# Designing a minibinder for a DUF2845 protein

The target is a DUF2845 domain-containing protein from Aeromonadaceae.

Target sequence: MFHRIFILLFWLWAWSAQADSMRCNNHLIIDGDPIALLVLHCGEPLVREPAYRYLRNRYGHWHQYPDGERWTYHFGRYQFMQIVTIRDGVITRIENGPRG

Starting binder: SSEAERLVDEAYRYYSRDGSPESREKFFNFIRIVIKNLGDPEKRRKHLRILREAREGGGEFSFEQGRRILRKIMREASEIDVAIFRILVRLYV

In silico complex, binder last:
Amino acid sequence: MFHRIFILLFWLWAWSAQADSMRCNNHLIIDGDPIALLVLHCGEPLVREPAYRYLRNRYGHWHQYPDGERWTYHFGRYQFMQIVTIRDGVITRIENGPRG
Amino acid sequence: SSEAERLVDEAYRYYSRDGSPESREKFFNFIRIVIKNLGDPEKRRKHLRILREAREGGGEFSFEQGRRILRKIMREASEIDVAIFRILVRLYV
């Protein structure tokens, strides 16, 4: 009778999704961390750039609106770059970029 | 601490240099970032409420109100909060 086990495993999978992380000098950085921890443990990024989102304006046309910052970290030649999205001084997403 | 007071004045001078509404908005956003990076959740809620009320209080948010709010934050700040504030000044100022 595997039904209760499957239901529990399904909820465990759903609960564990969503949070990306990155590791710098043996420190784990996750979504929700303040950018001060990012700089303290990971140093300054290779690139800092504005982030944008696209929304319809009141006339129904797509427009680009500022939506925080995007920071790119490069840790090594054969490692994935880390792309960190920041809003209001707090990390909202961590994504892999290309290998450097 | 005297370092925290110097950093507040440095941020104030930077953002208030041209007096523009755009610089005033940037100063408001910088203060919000500082508050979001405080370690104590109760202090974060307290100072966010104070900052919000300064904008909604009938007059325009002023550079002097921002300076006073930052000084209040830093008077209550831990040594770690001041160290983080130093980093934030370096990043945004």

All structures and effects on binding here come from a prediction model, so they are plausible guesses rather than measurements.

## The contact faces of helices 5 and 2

Problem: What does L91F do in the binder's helix 5?

Solution: Predicted affinity is far lower. Leu91 rests against target Trp71 and makes a backbone hydrogen bond to target Arg48. With phenylalanine, the binder cannot be placed reliably, perhaps because the rigid ring is too bulky.

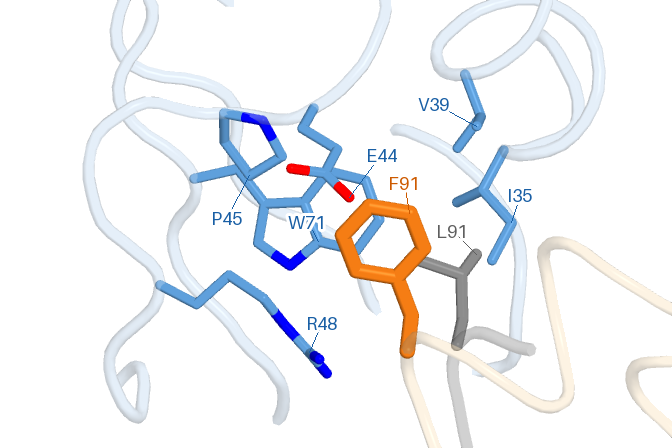
L91F near target Ile35, Val39, Arg48 and Trp71, with the old side chain gray, the new one orange and target residues blue. The close-ups each come from a single predicted structure, whose polar contacts are dashed; the text counts only contacts that most of the models share.

Problem: How does N37H, in binder helix 2, fare?

Solution: It is predicted to be strongly deleterious. Asn37 touches target Pro34 and hydrogen-bonds to the target backbone at Ile35, Ala36 and Gly89. Histidine leaves the docking uncertain; its ring probably cannot reproduce the small amide's bonding geometry.

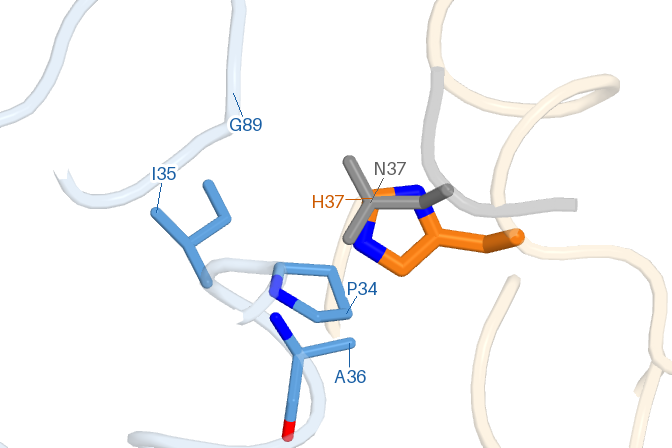
N37H beside target Pro34, Ile35, Ala36 and Gly89.

Problem: What if binder position 91 takes a charge, with L91D?

Solution: This is expected to hurt badly, and no dependable complex emerges. Aspartate likely pays to shed water beside target Trp71 while offering little of leucine's nonpolar surface.

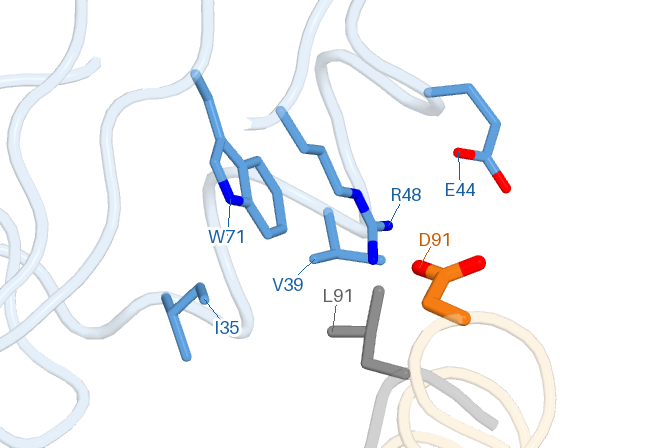
L91D among target Val39, Glu44, Arg48 and Trp71.

Problem: What comes of R32Y in binder helix 2?

Solution: The swap is predicted to be neutral and is not kept. Arg32 lies against target Asp88 and forms a salt bridge with it. Tyrosine retains only the packing, which suggests that the charge is dispensable.

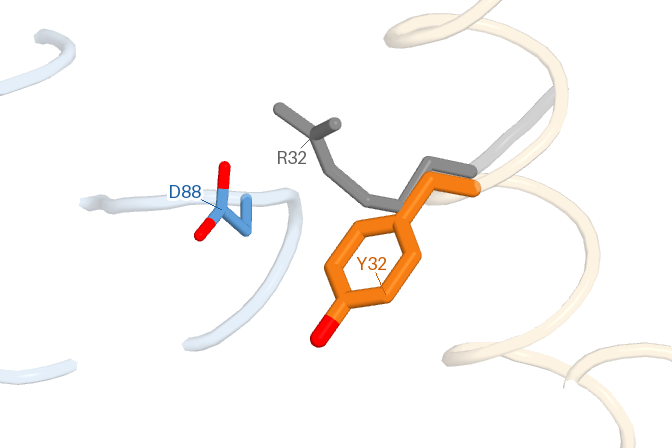
R32Y next to target Asp88.

Problem: How does the binder respond to leucine's isomer, in L91I?

Solution: Predicted affinity is lower, and the fit against target Arg48 and Trp71 becomes uncertain. Isoleucine is similarly hydrophobic but branches closer to the backbone, so shape seems to matter too.

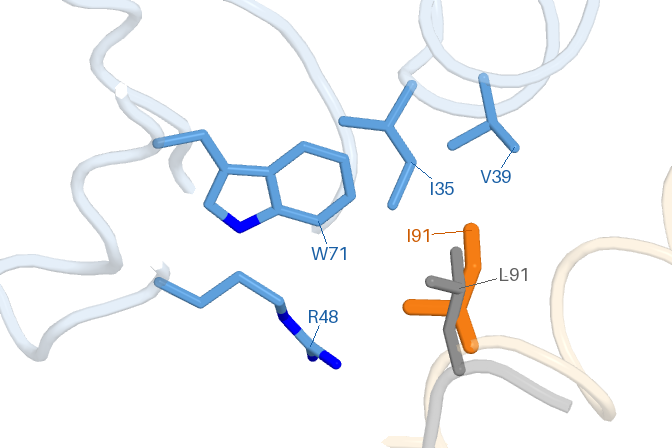
L91I with target Ile35, Val39, Arg48 and Trp71.

Problem: What about R90F, one step back along binder helix 5?

Solution: It is predicted to destabilize the complex severely. Arg90 forms a salt bridge with target Glu44, which phenylalanine cannot do. That loss may be why this design finds no convincing placement.

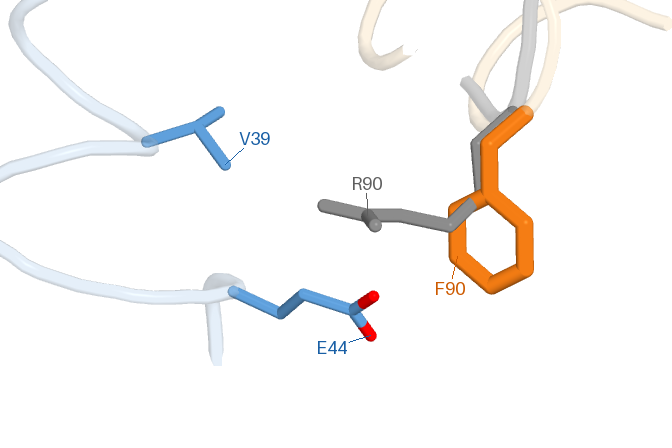
R90F, laid onto the earlier design's pose, near target Val39 and Glu44.

Problem: What does trimming binder helix 2 with I33V do?

Solution: Predicted affinity hardly moves, and Ile33 stays. Both side chains sit against the target loop at Asp88 and Gly89, so the extra carbon appears to add little.

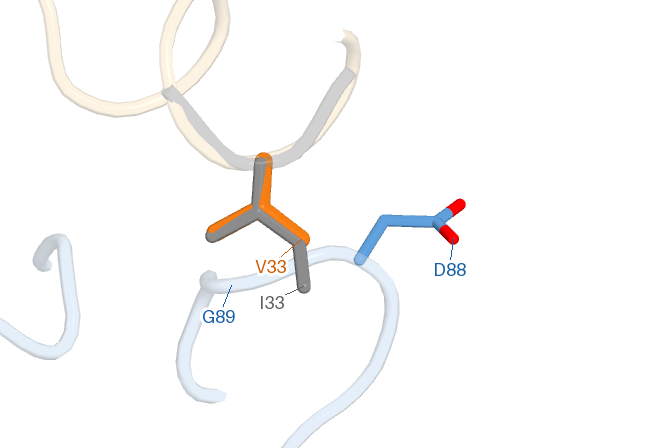
I33V beside target Asp88 and Gly89.

Problem: What happens when Y92F removes a hydroxyl from binder helix 5?

Solution: The swap is predicted to be deleterious. Tyr92 leans on target Ile35 and Glu69 and hydrogen-bonds to the latter. Phenylalanine cannot make that bond, a likely reason the binding arrangement becomes doubtful.

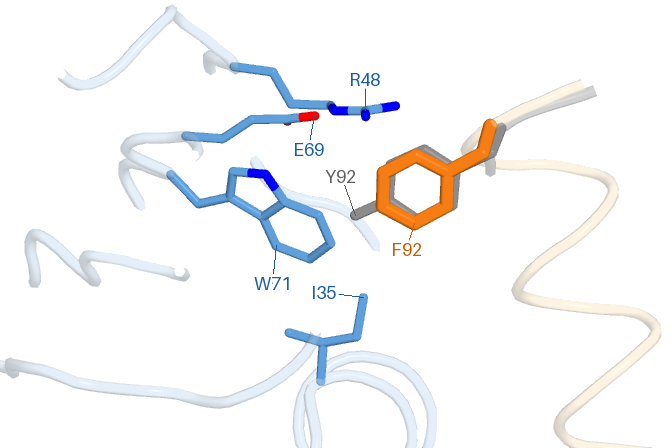
Y92F among target Ile35, Arg48, Glu69 and Trp71.

## Around the edges of the interface

Problem: How does Y14H, in binder helix 1, compare?

Solution: It is expected to make little difference, leaving the starting design as the current lead. Neither side chain has a lasting contact with the target.

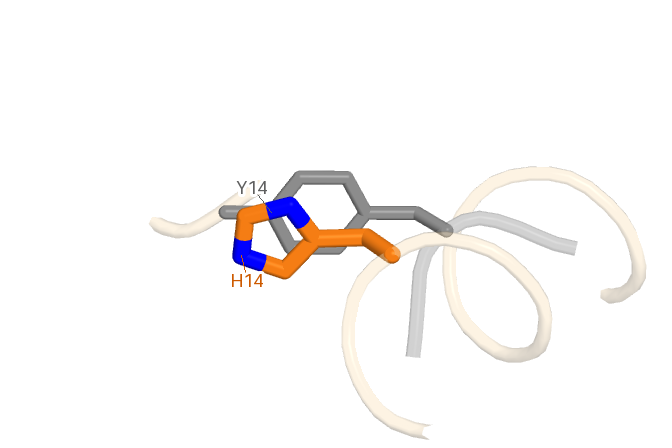
Y14H, with no target residue close enough to draw.

Problem: What does exchanging the binder's positive side chain, with R32K, do?

Solution: It is predicted to be beneficial, and this design becomes the current lead. Lysine still lies against target Asp88, although arginine's salt bridge is not seen in this model. The contacts do not explain the gain.

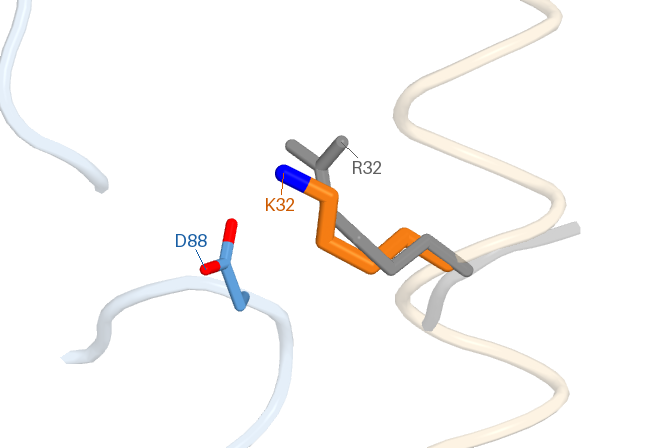
R32K next to target Asp88.

Problem: What follows from A83L in binder helix 5?

Solution: Predicted affinity is about level with the current lead, so Ala83 remains. Alanine makes no consistent contact, and leucine only grazes target Leu40, apparently too lightly to matter.

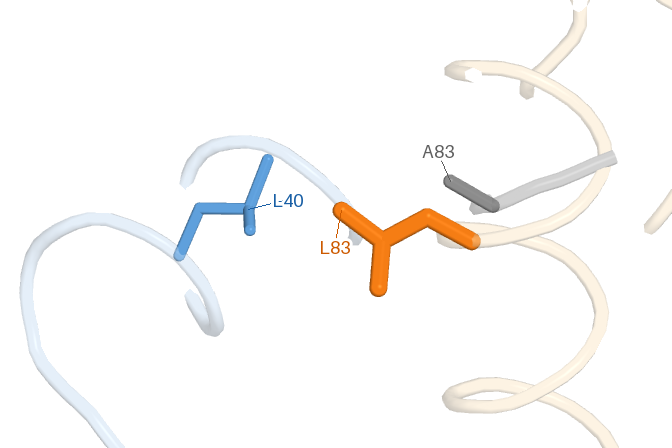
A83L near target Leu40.

## The contact helices and a nearby loop

Problem: How does a hydrophobic side chain fare at binder position 37, with N37I?

Solution: Predicted affinity drops sharply, and the binder's placement is unresolved. Isoleucine's side chain cannot replace the hydrogen bonds to the backbone of target Ile35, Ala36 and Gly89. Together with N37H, this suggests that the site needs both polarity and the proper shape.

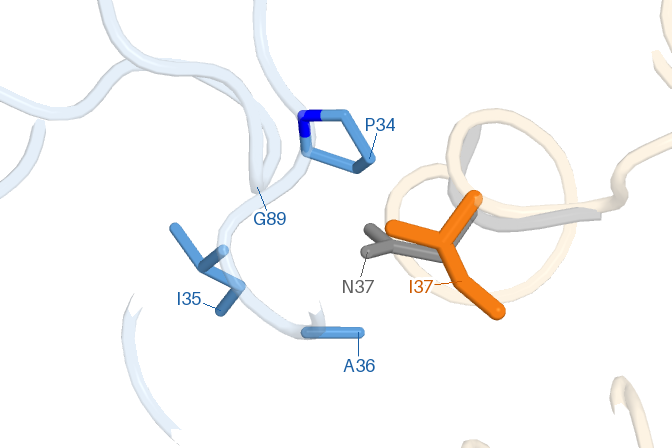
N37I, overlaid on the earlier design's pose, with target Pro34, Ile35, Ala36 and Gly89.

Problem: What if Y92Q replaces the binder's ring with an amide?

Solution: This is expected to hurt greatly, and the modelled complex is unreliable. Glutamine could in principle bond to target Glu69, but lacks a ring to lay against target Ile35. Given Y92F, both ring and hydroxyl seem to count.

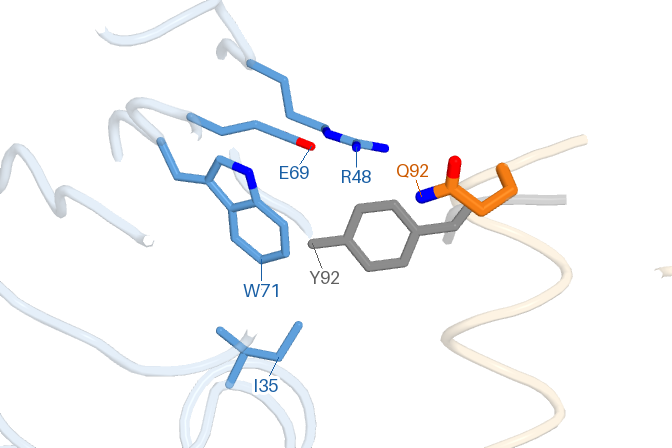
Y92Q among target Ile35, Arg48, Glu69 and Trp71.

Problem: What does D40N do in a binder loop?

Solution: Predicted affinity is higher, so Asn40 joins Lys32 in the current lead. Neither aspartate nor asparagine steadily touches the target. The swap removes a negative charge, but no contact accounts for the result.

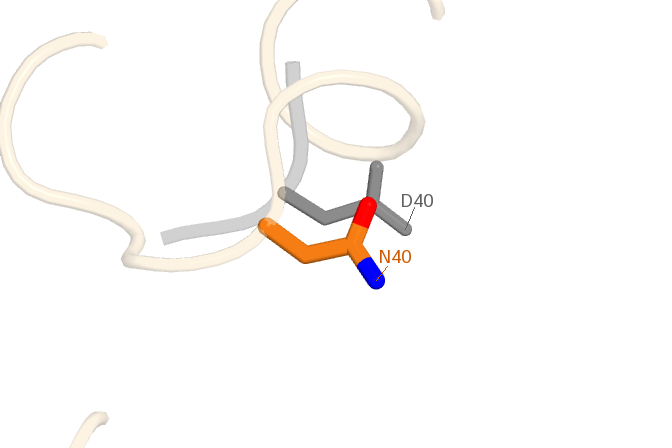
D40N, with no target residue within drawing range.

Problem: How does a short side chain do at binder position 32, with K32S?

Solution: It is predicted to be highly deleterious, and Lys32 stays. Serine loses the contact with target Asp88. Arginine, tyrosine and lysine all make it, so reach appears to matter more than charge.

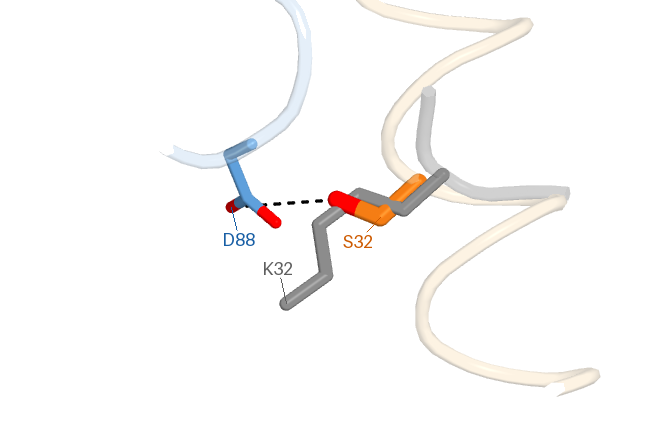
K32S near target Asp88.

Problem: What does the binder make of a longer acid, in L91E?

Solution: The swap is predicted to destabilize the complex greatly. Leucine nestles against target Arg48 and Trp71, whereas glutamate yields no trustworthy arrangement. As with aspartate, any attraction to the arginine seems unable to repay the lost hydrophobic packing.

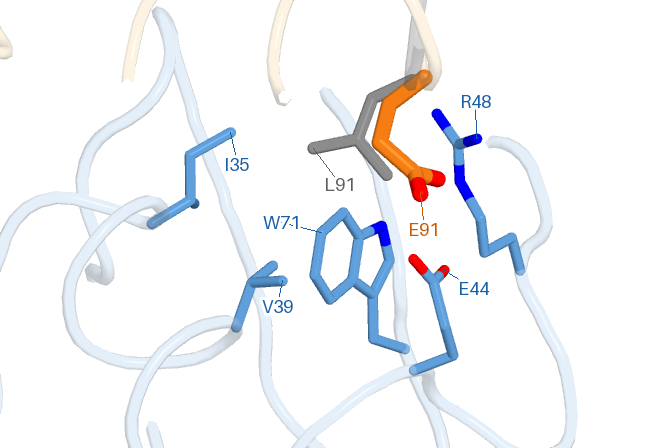
L91E, placed on the earlier design's pose, near target Val39, Glu44, Arg48 and Trp71.

Problem: What happens with I84Y in binder helix 5?

Solution: It is predicted to stabilize the complex greatly and is carried into the current lead. Ile84 touches only target Ala36, while tyrosine also reaches target Leu37. Binder Ile87 and Leu88 gain contacts with Ala36 too, suggesting that the broad ring helps seat helix 5 more snugly on the target's nonpolar helix.

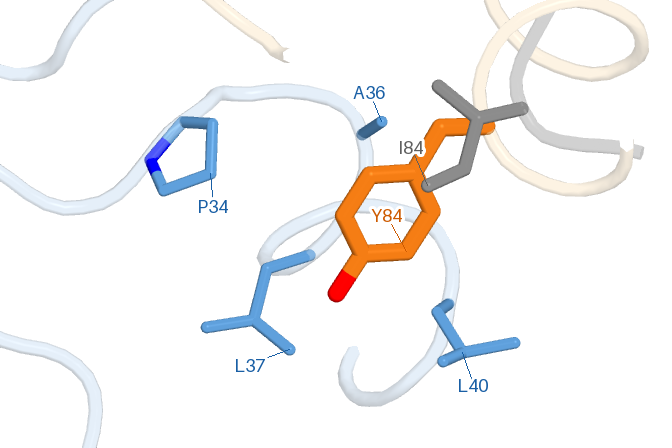
I84Y beside target Pro34, Ala36, Leu37 and Leu40.

## The whole interface

The best design combines R32K, D40N and I84Y. Its predicted affinity is far higher than the starting binder's, and its interface is modelled with confidence.

Final binder: SSEAERLVDEAYRYYSRDGSPESREKFFNFIKIVIKNLGNPEKRRKHLRILREAREGGGEFSFEQGRRILRKIMREASEIDVAYFRILVRLYV

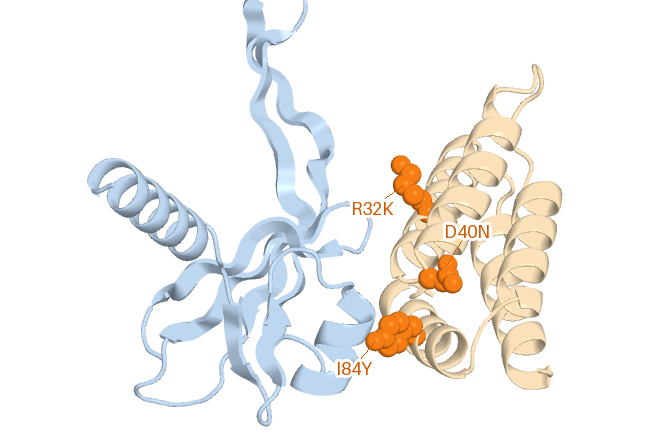
The final complex, with the target pale blue, the binder pale orange and the side chains changed by R32K, D40N and I84Y as orange spheres.

The predictions favor a binder that covers the target's hydrophobic helix, from Ile35 to Leu40, using Tyr84, Ile87 and Leu88 on its own helix 5. Further along, they favor leucine at 91 against target Val39, Arg48 and Trp71, tyrosine at 92 to pack on target Ile35 and bond to Glu69, and arginine at 90 to pair with target Glu44.

On binder helix 2, they favor asparagine at 37 for its bonds to the target backbone. Position 32 needs enough length to reach target Asp88; lysine does best and forms a salt bridge in the final model. Isoleucine or valine serves at 33, and binder Lys36, never varied, rests on target Asp88 and Val90. Away from the contacts, asparagine is preferred to aspartate at binder position 40, for unclear reasons.

The swaps to avoid, by these predictions, are an acid, phenylalanine or even isoleucine at binder position 91, histidine or isoleucine at 37, phenylalanine at 90, serine at 32, and loss of either the ring or the hydroxyl at 92.